The starting design was a helical minibinder of 76 residues, modelled against an ECF sigma factor, a bacterial protein that directs RNA polymerase to particular promoters. It lay across the target's helices, making contact through its third and fourth helices and the loop leading into the third. The structures and binding outcomes described here all came from computation, and none was measured in an experiment.

The target sequence: MPMNTKSCTGSKHPGVRKLQRLLNSRRRMKDIESHLQRLEVEAQDERSSTPEQQLNLNTAQRDLNNEFRTLSKERYELWTLICKMPNDIERTFLENRYYFGMSMKEVIEDMNYSEAQIYNIQRNAVKSFCQVFSKNK

The starting binder: MDEEDLDKLTDEELDELYREYAKKFRELGEKAGLNKRPVEEMISMFRMALKSRSPEAVQLYMAAFADIVKEYLERR

The two are predicted to dock like this:
């Protein structure tokens, strides 16, 4: 019987990759927001007011706006999958950790469980999410 | 949303504007059949954008929400 070296909770599992994308998208959206603010300041600077420079700034702003909106839709869809999970505690953990991007320290403080309990919740939550994700592809 | 308009509002006026838009977000989300928890989070992010008094951030979150509403209304 061949050994299965992959598990449903491993880093290569599609569900795990989606949770990582959810966390990364939060940071990326904040970066886009900050970048758009900087581009607005640059667009008002007369030293970068040639027609070519203004076109480049407009294009960059449009592309970032589109990326932000796409990420927001993906985050909505992934959260909807989390909402399909049956266990309330595991849903709350995934929301706090991956959707809101709270550190493990912050999650432990917020959820009022021991550190060991939170790590057990995490393992089970990721496993349960992967099952939901696989059933809803 | 006008950059000068946001800068001129008191905190109380800003909160009233937030409540008005939050009501609209909830109504549109309900009509589109959106899950309430993600909608409440998007409203929360919109509130933070309002508190920053950044017209660009406000428009960005409004556009992102509108996109989701439009897609789900088209799905019925």

The binder's fourth helix ran from the target's E33 and E40, past F68 and R69, to K73, Y76 and E77. Its third helix rested on the target's Y76, W79, Y99 and F100.

The first design introduced E to A at position 56, and the result was a predicted improvement in binding. Near the start of the fourth helix, E56 had pressed against the target's E40, putting two negative charges together. Alanine kept the contact without the charge, which probably relieved a repulsion, and the binder's S54 now hydrogen-bonded to E40 and touched the target's Q37. This became the best design so far, and A56 was carried forward.

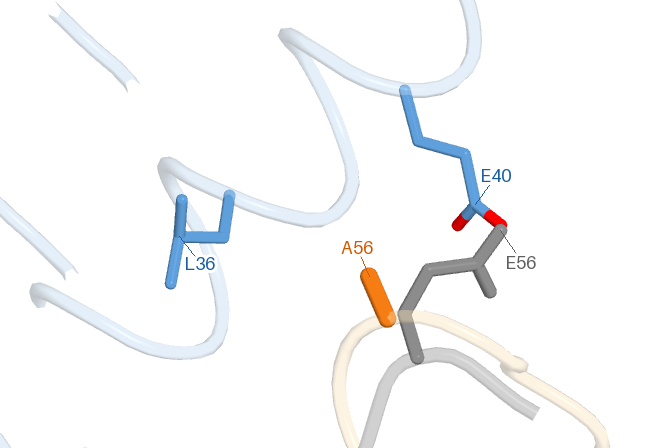
E to A at position 56, with the old side chain in gray, the new one in orange and the target's L36 and E40 in blue. Each close-up shows one of several predicted models, with close polar atoms joined by dashes; the text counts only contacts that most of the models share.

Changing L to F at position 60 seemed to diminish the predicted affinity. The leucine, in the fourth helix, had nestled against the target's L36, N65 and F68. With phenylalanine the binder settled in a different pose, the ring lying on the target's K73 and Y76. The original site may have had no room for a large, flat side chain.

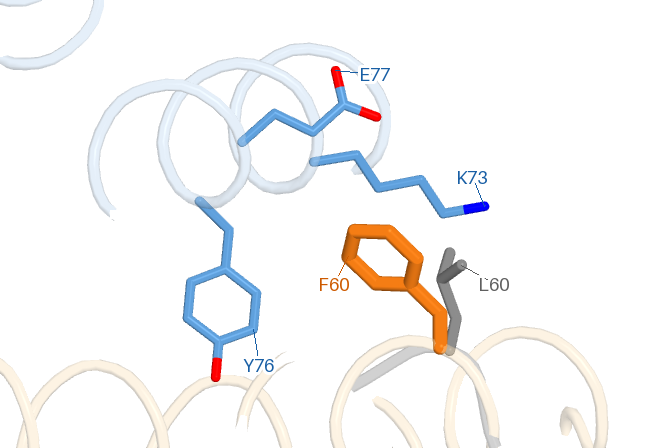
L to F at position 60 near the target's K73, Y76 and E77, with the old binder overlaid on the new pose.

Further along that helix, D to E at position 67 was expected to weaken the complex. Aspartate had formed a salt bridge with the target's R69, and the longer glutamate bridged to both R69 and K73. That looked like a gain, so the contacts did not explain the result.

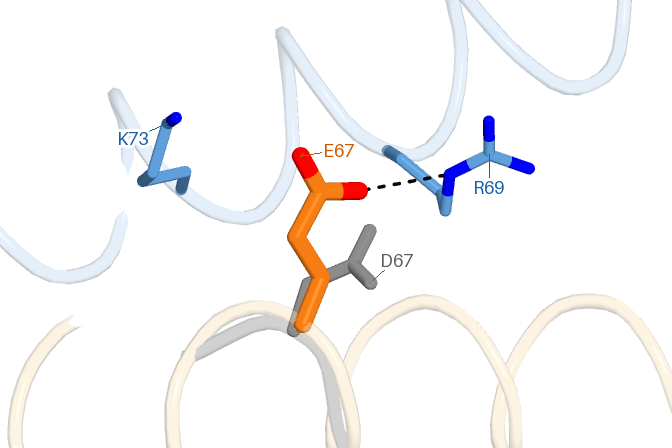
D to E at position 67, with the target's R69 and K73.

With E to K at position 41, in the third helix, there was no real shift in predicted binding. Glutamate had lain against the target's Y99 and F100, while lysine lay against W79 and F100, and neighboring binder residues picked up contacts with T92, C83 and Y99. Both side chains have a carbon stem that can rest on aromatic rings, which may be why reversing the charge was tolerated. The mutation was not kept.

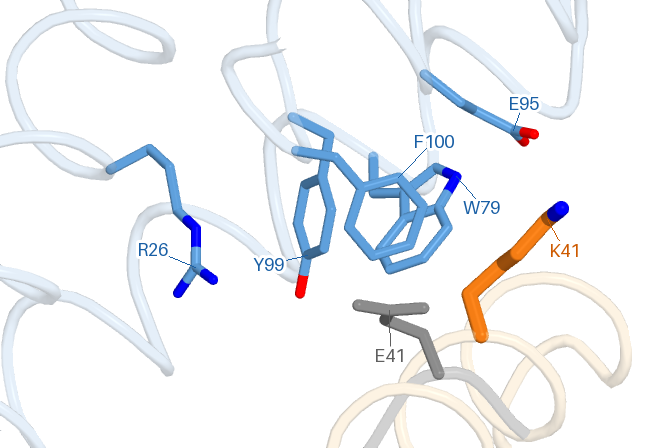
E to K at position 41 among the target's R26, W79, E95, Y99 and F100.

Swapping I to S at position 68 appeared to cut the modelled affinity sharply. This fourth-helix isoleucine had covered the target's K73 and Y76, but serine reached only Y76, and the salt bridge from the binder's R75 to the target's E77 disappeared. A small polar residue probably could not replace the hydrophobic surface that isoleucine supplied.

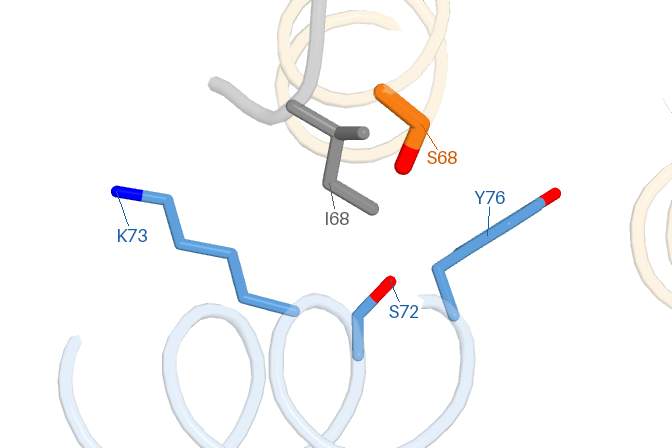
I to S at position 68, with the target's S72, K73 and Y76.

The next design, D to T at position 67, was predicted to loosen the complex. Threonine has no charge to offer the target's R69, and the salt bridge was gone. The binder also moved to another pose, in which the threonine only grazed the target's T80.

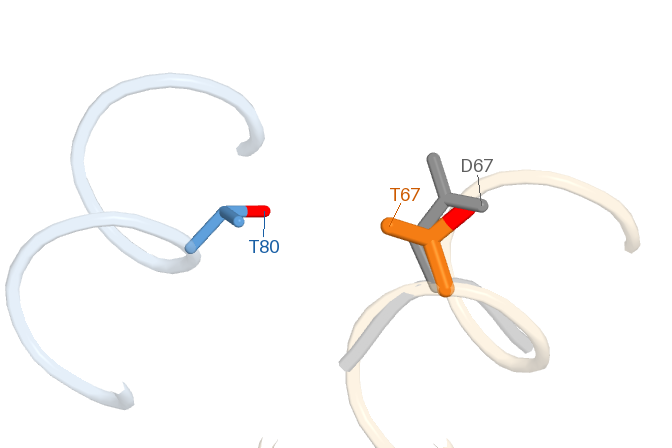
D to T at position 67 near the target's T80, with the old binder overlaid on the new pose.

Introducing P to Y at position 38 brought a large improvement in predicted binding. Early in the third helix, the proline had sat against the target's Y76 and W79, and tyrosine kept those same partners. The likely difference was in how well it covered them, since a broad aromatic ring offers two other rings much more surface than proline can. This design, carrying A56 and Y38, became the best design so far and the basis for what followed.

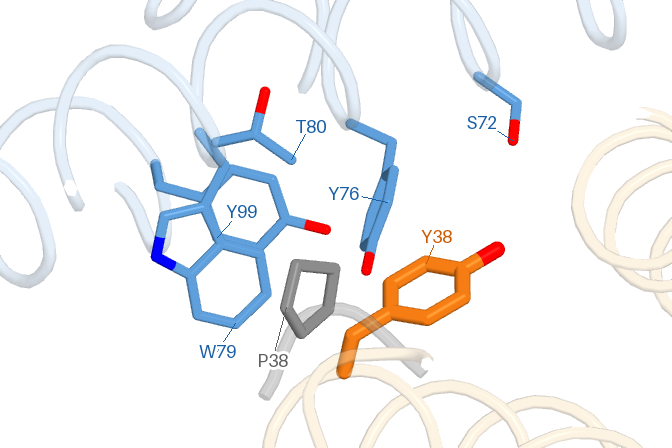
P to Y at position 38, with the target's S72, Y76, W79, T80 and Y99.

Going from D to A at position 67 seemed to lower the computed affinity. Aspartate had paired with the target's R69 and touched K73, whereas alanine hardly reached R69. The binder's A63 also lost contact with R69, and new contacts from its I68 and E71 did not make up the difference. Since glutamate had also fallen short, the position appeared to need aspartate's particular combination of negative charge and short reach.

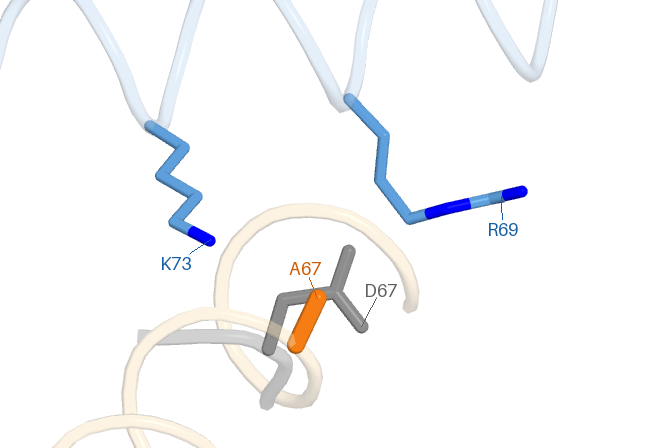
D to A at position 67, with the target's R69 and K73.

One helical turn away, A to D at position 63 was expected to make for a weaker complex. Both residues lay against the target's R69, but the aspartate formed no salt bridge with it. The mutation may have put a charge where it was partly shielded from water, with no pairing to repay the cost.

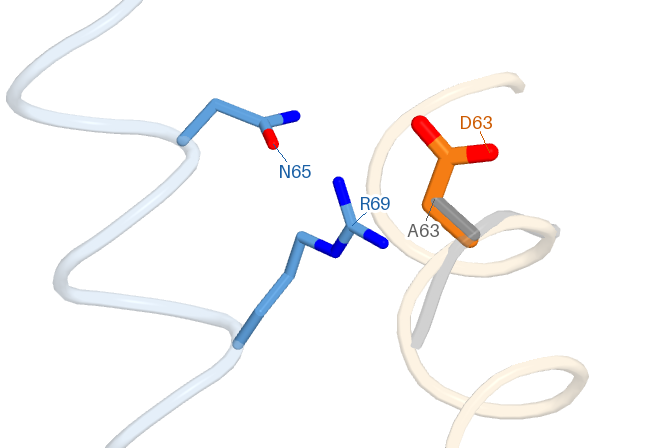
A to D at position 63, with the target's N65 and R69.

Putting in N to D at position 35 left predicted binding about where it was. This loop residue had hydrogen-bonded through its backbone to the target's Y76 and rested on Y76 and W79. Aspartate kept the backbone bond, gave up the packing on Y76 and added a hydrogen bond to W79. The exchange was apparently an even one, and N35 stayed.

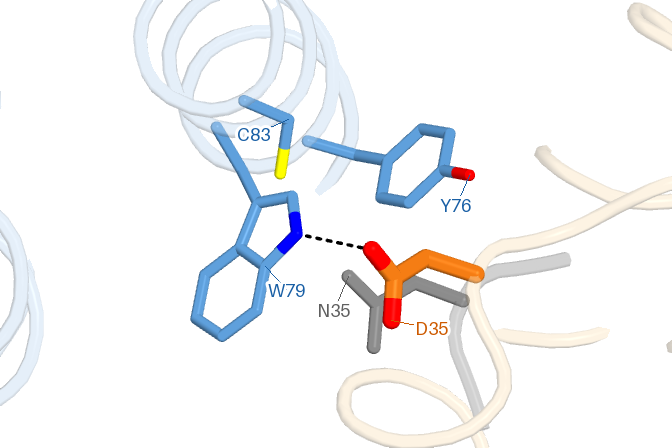
N to D at position 35, with the target's Y76, W79 and C83.

Back in the fourth helix, L to S at position 60 seemed to diminish the modelled affinity greatly. In the best design so far, leucine touched the target's E33, L36, N65 and F68. Serine hydrogen-bonded to N65 and still met F68, but no longer reached the other two. With phenylalanine also disfavored, the site seemed suited to a medium-sized aliphatic side chain, for which one hydrogen bond was a poor substitute.

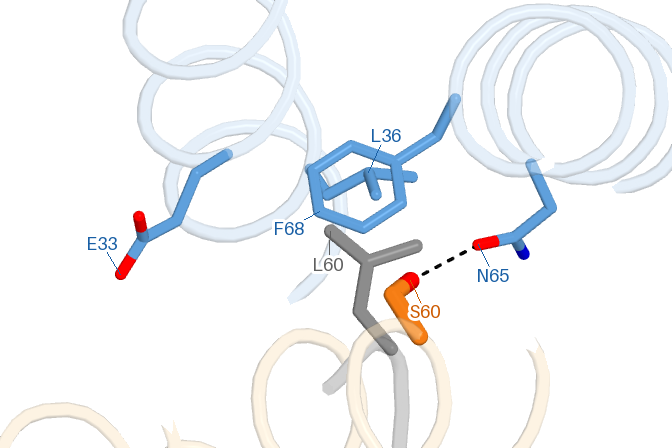
L to S at position 60, with the target's E33, L36, N65 and F68.

Next door, Y to V at position 61 was predicted to weaken the complex severely. Tyrosine had done two jobs, packing against the target's E33 and F68 and hydrogen-bonding to E33. Valine, shorter and with no hydroxyl, made no lasting contact with the target. The binder's M45 now touched F68, but its L60 lost E33 and its R75 lost E77, suggesting that the tyrosine had helped seat the whole helix.

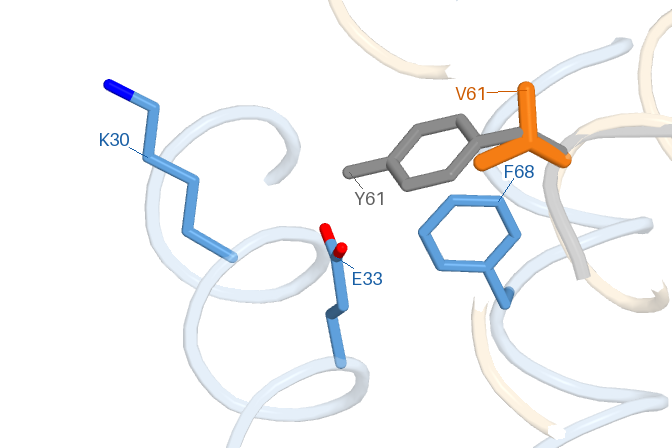
Y to V at position 61, with the target's K30, E33 and F68.

Introducing S to M at position 52, at the end of the third helix, gave a decline in predicted binding. Serine had hydrogen-bonded to the target's Q37. Methionine only brushed E33 and Q37, so a specific polar contact was traded for a greasy side chain with little to lean on.

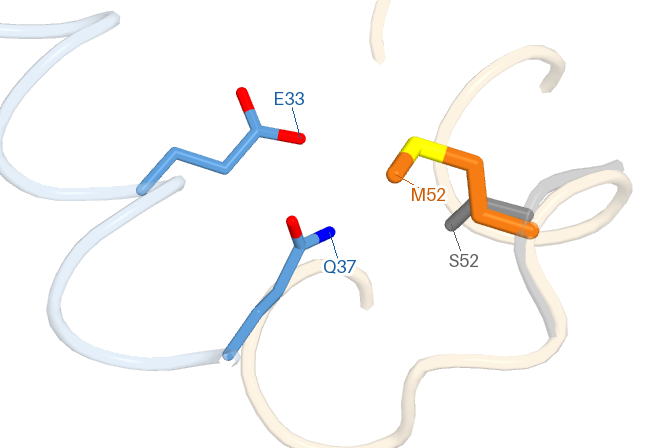
S to M at position 52, with the target's E33 and Q37.

In the adjoining loop, R to G at position 53 seemed to leave the computed affinity intact. Neither residue kept up any contact with the target, which probably explains why so drastic a change in size and charge mattered so little. The mutation was not carried forward.

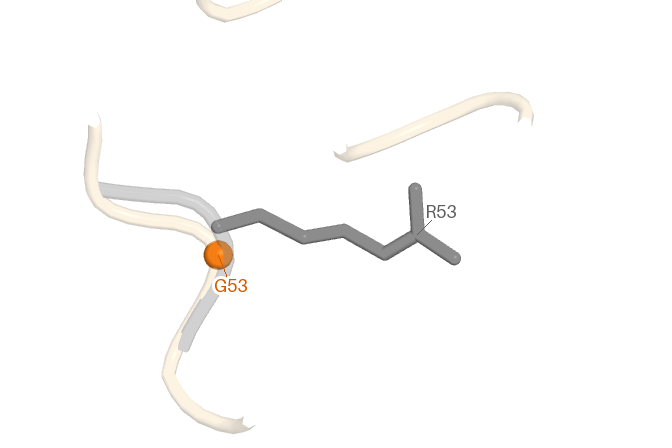
R to G at position 53, with no target residue near enough to be drawn.

Late in the fourth helix, E to R at position 71 was expected to leave the complex much weaker. The glutamate sat close to the target's E77, a pairing of like charges that arginine might have turned into an attraction. Instead the binder adopted a different pose, with the arginine bridging to the target's E95 and lying near another positive charge, R91.

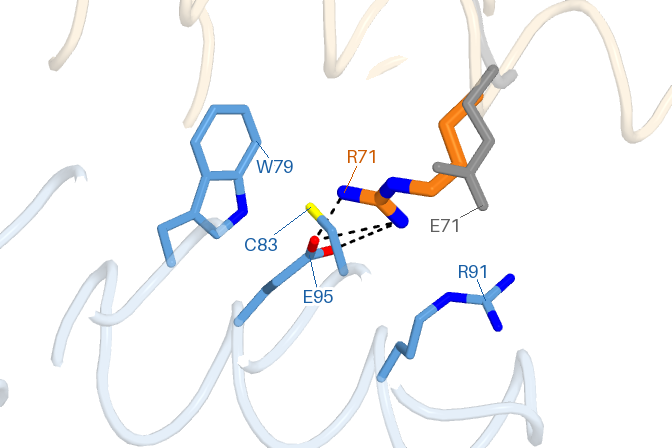
E to R at position 71 near the target's W79, C83, R91 and E95, with the old binder overlaid on the new pose.

With A to R at position 57, predicted binding did not appreciably shift. Alanine, near the start of the fourth helix, had touched the target's E33 and Q37. Arginine kept both contacts and added a salt bridge to E33 and a hydrogen bond to Q37. The cost of taking a long, flexible, charged side chain out of water may have cancelled those gains, and A57 stayed.

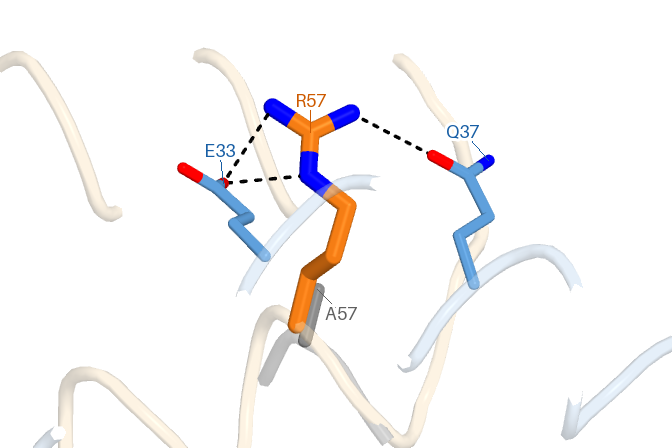
A to R at position 57, with the target's E33 and Q37.

Changing E to V at position 71 seemed to reduce the predicted affinity drastically. Valine removed the like charge near the target's E77, but the binder could no longer be placed on the target with confidence, so there were no reliable contacts to compare. In the starting design and several variants, E71 had formed a salt bridge with the target's K73. Losing that option might account for both the arginine and valine results, although the bridge was absent from the best design so far.

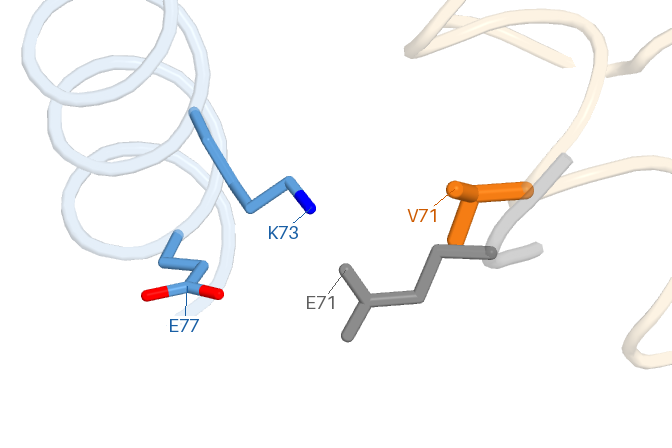
E to V at position 71, with the target's K73 and E77.

The best design overall carried two mutations, E to A at position 56 and P to Y at position 38. It was predicted to bind far better than the starting design, and its interface was modelled with confidence.

The final binder: MDEEDLDKLTDEELDELYREYAKKFRELGEKAGLNKRYVEEMISMFRMALKSRSPAAVQLYMAAFADIVKEYLERR

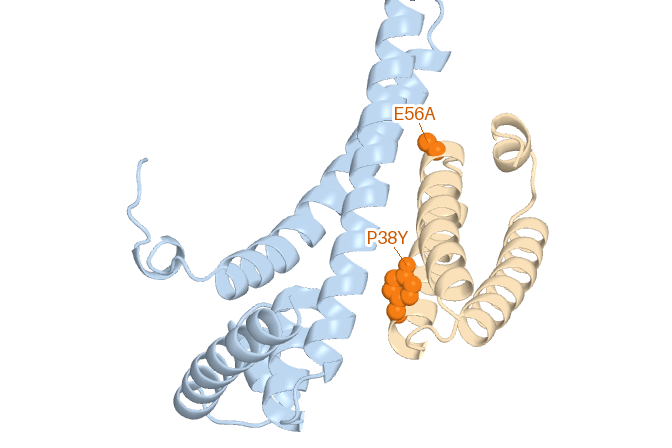
The whole final complex, with the target in pale blue, the binder in pale orange and the side chains changed at positions 38 and 56 as orange spheres.

The predictions favored a binder that covered two aromatic areas of this target. At the target's Y76 and W79, they preferred a large ring at binder position 38 and a bulky hydrophobic residue at 68. Around the target's F68, they preferred a leucine-sized side chain at binder position 60 and a tyrosine at 61, long enough to hydrogen-bond to the target's E33.

Around those anchors, the favored binder residues were a small, neutral one at 56 facing the target's E40, a serine at 52 for Q37, and an alanine at 63 with an aspartate at 67 for R69. Glutamate was also best retained at 71, despite its acidic neighbor on the target. Binder positions 35, 41, 53 and 57 each tolerated the one substitution tried. The predictions argued against shrinking the hydrophobic anchors, enlarging position 60 to a ring, placing an acid at 56 or 63, and assuming that an extra salt bridge would mean tighter binding.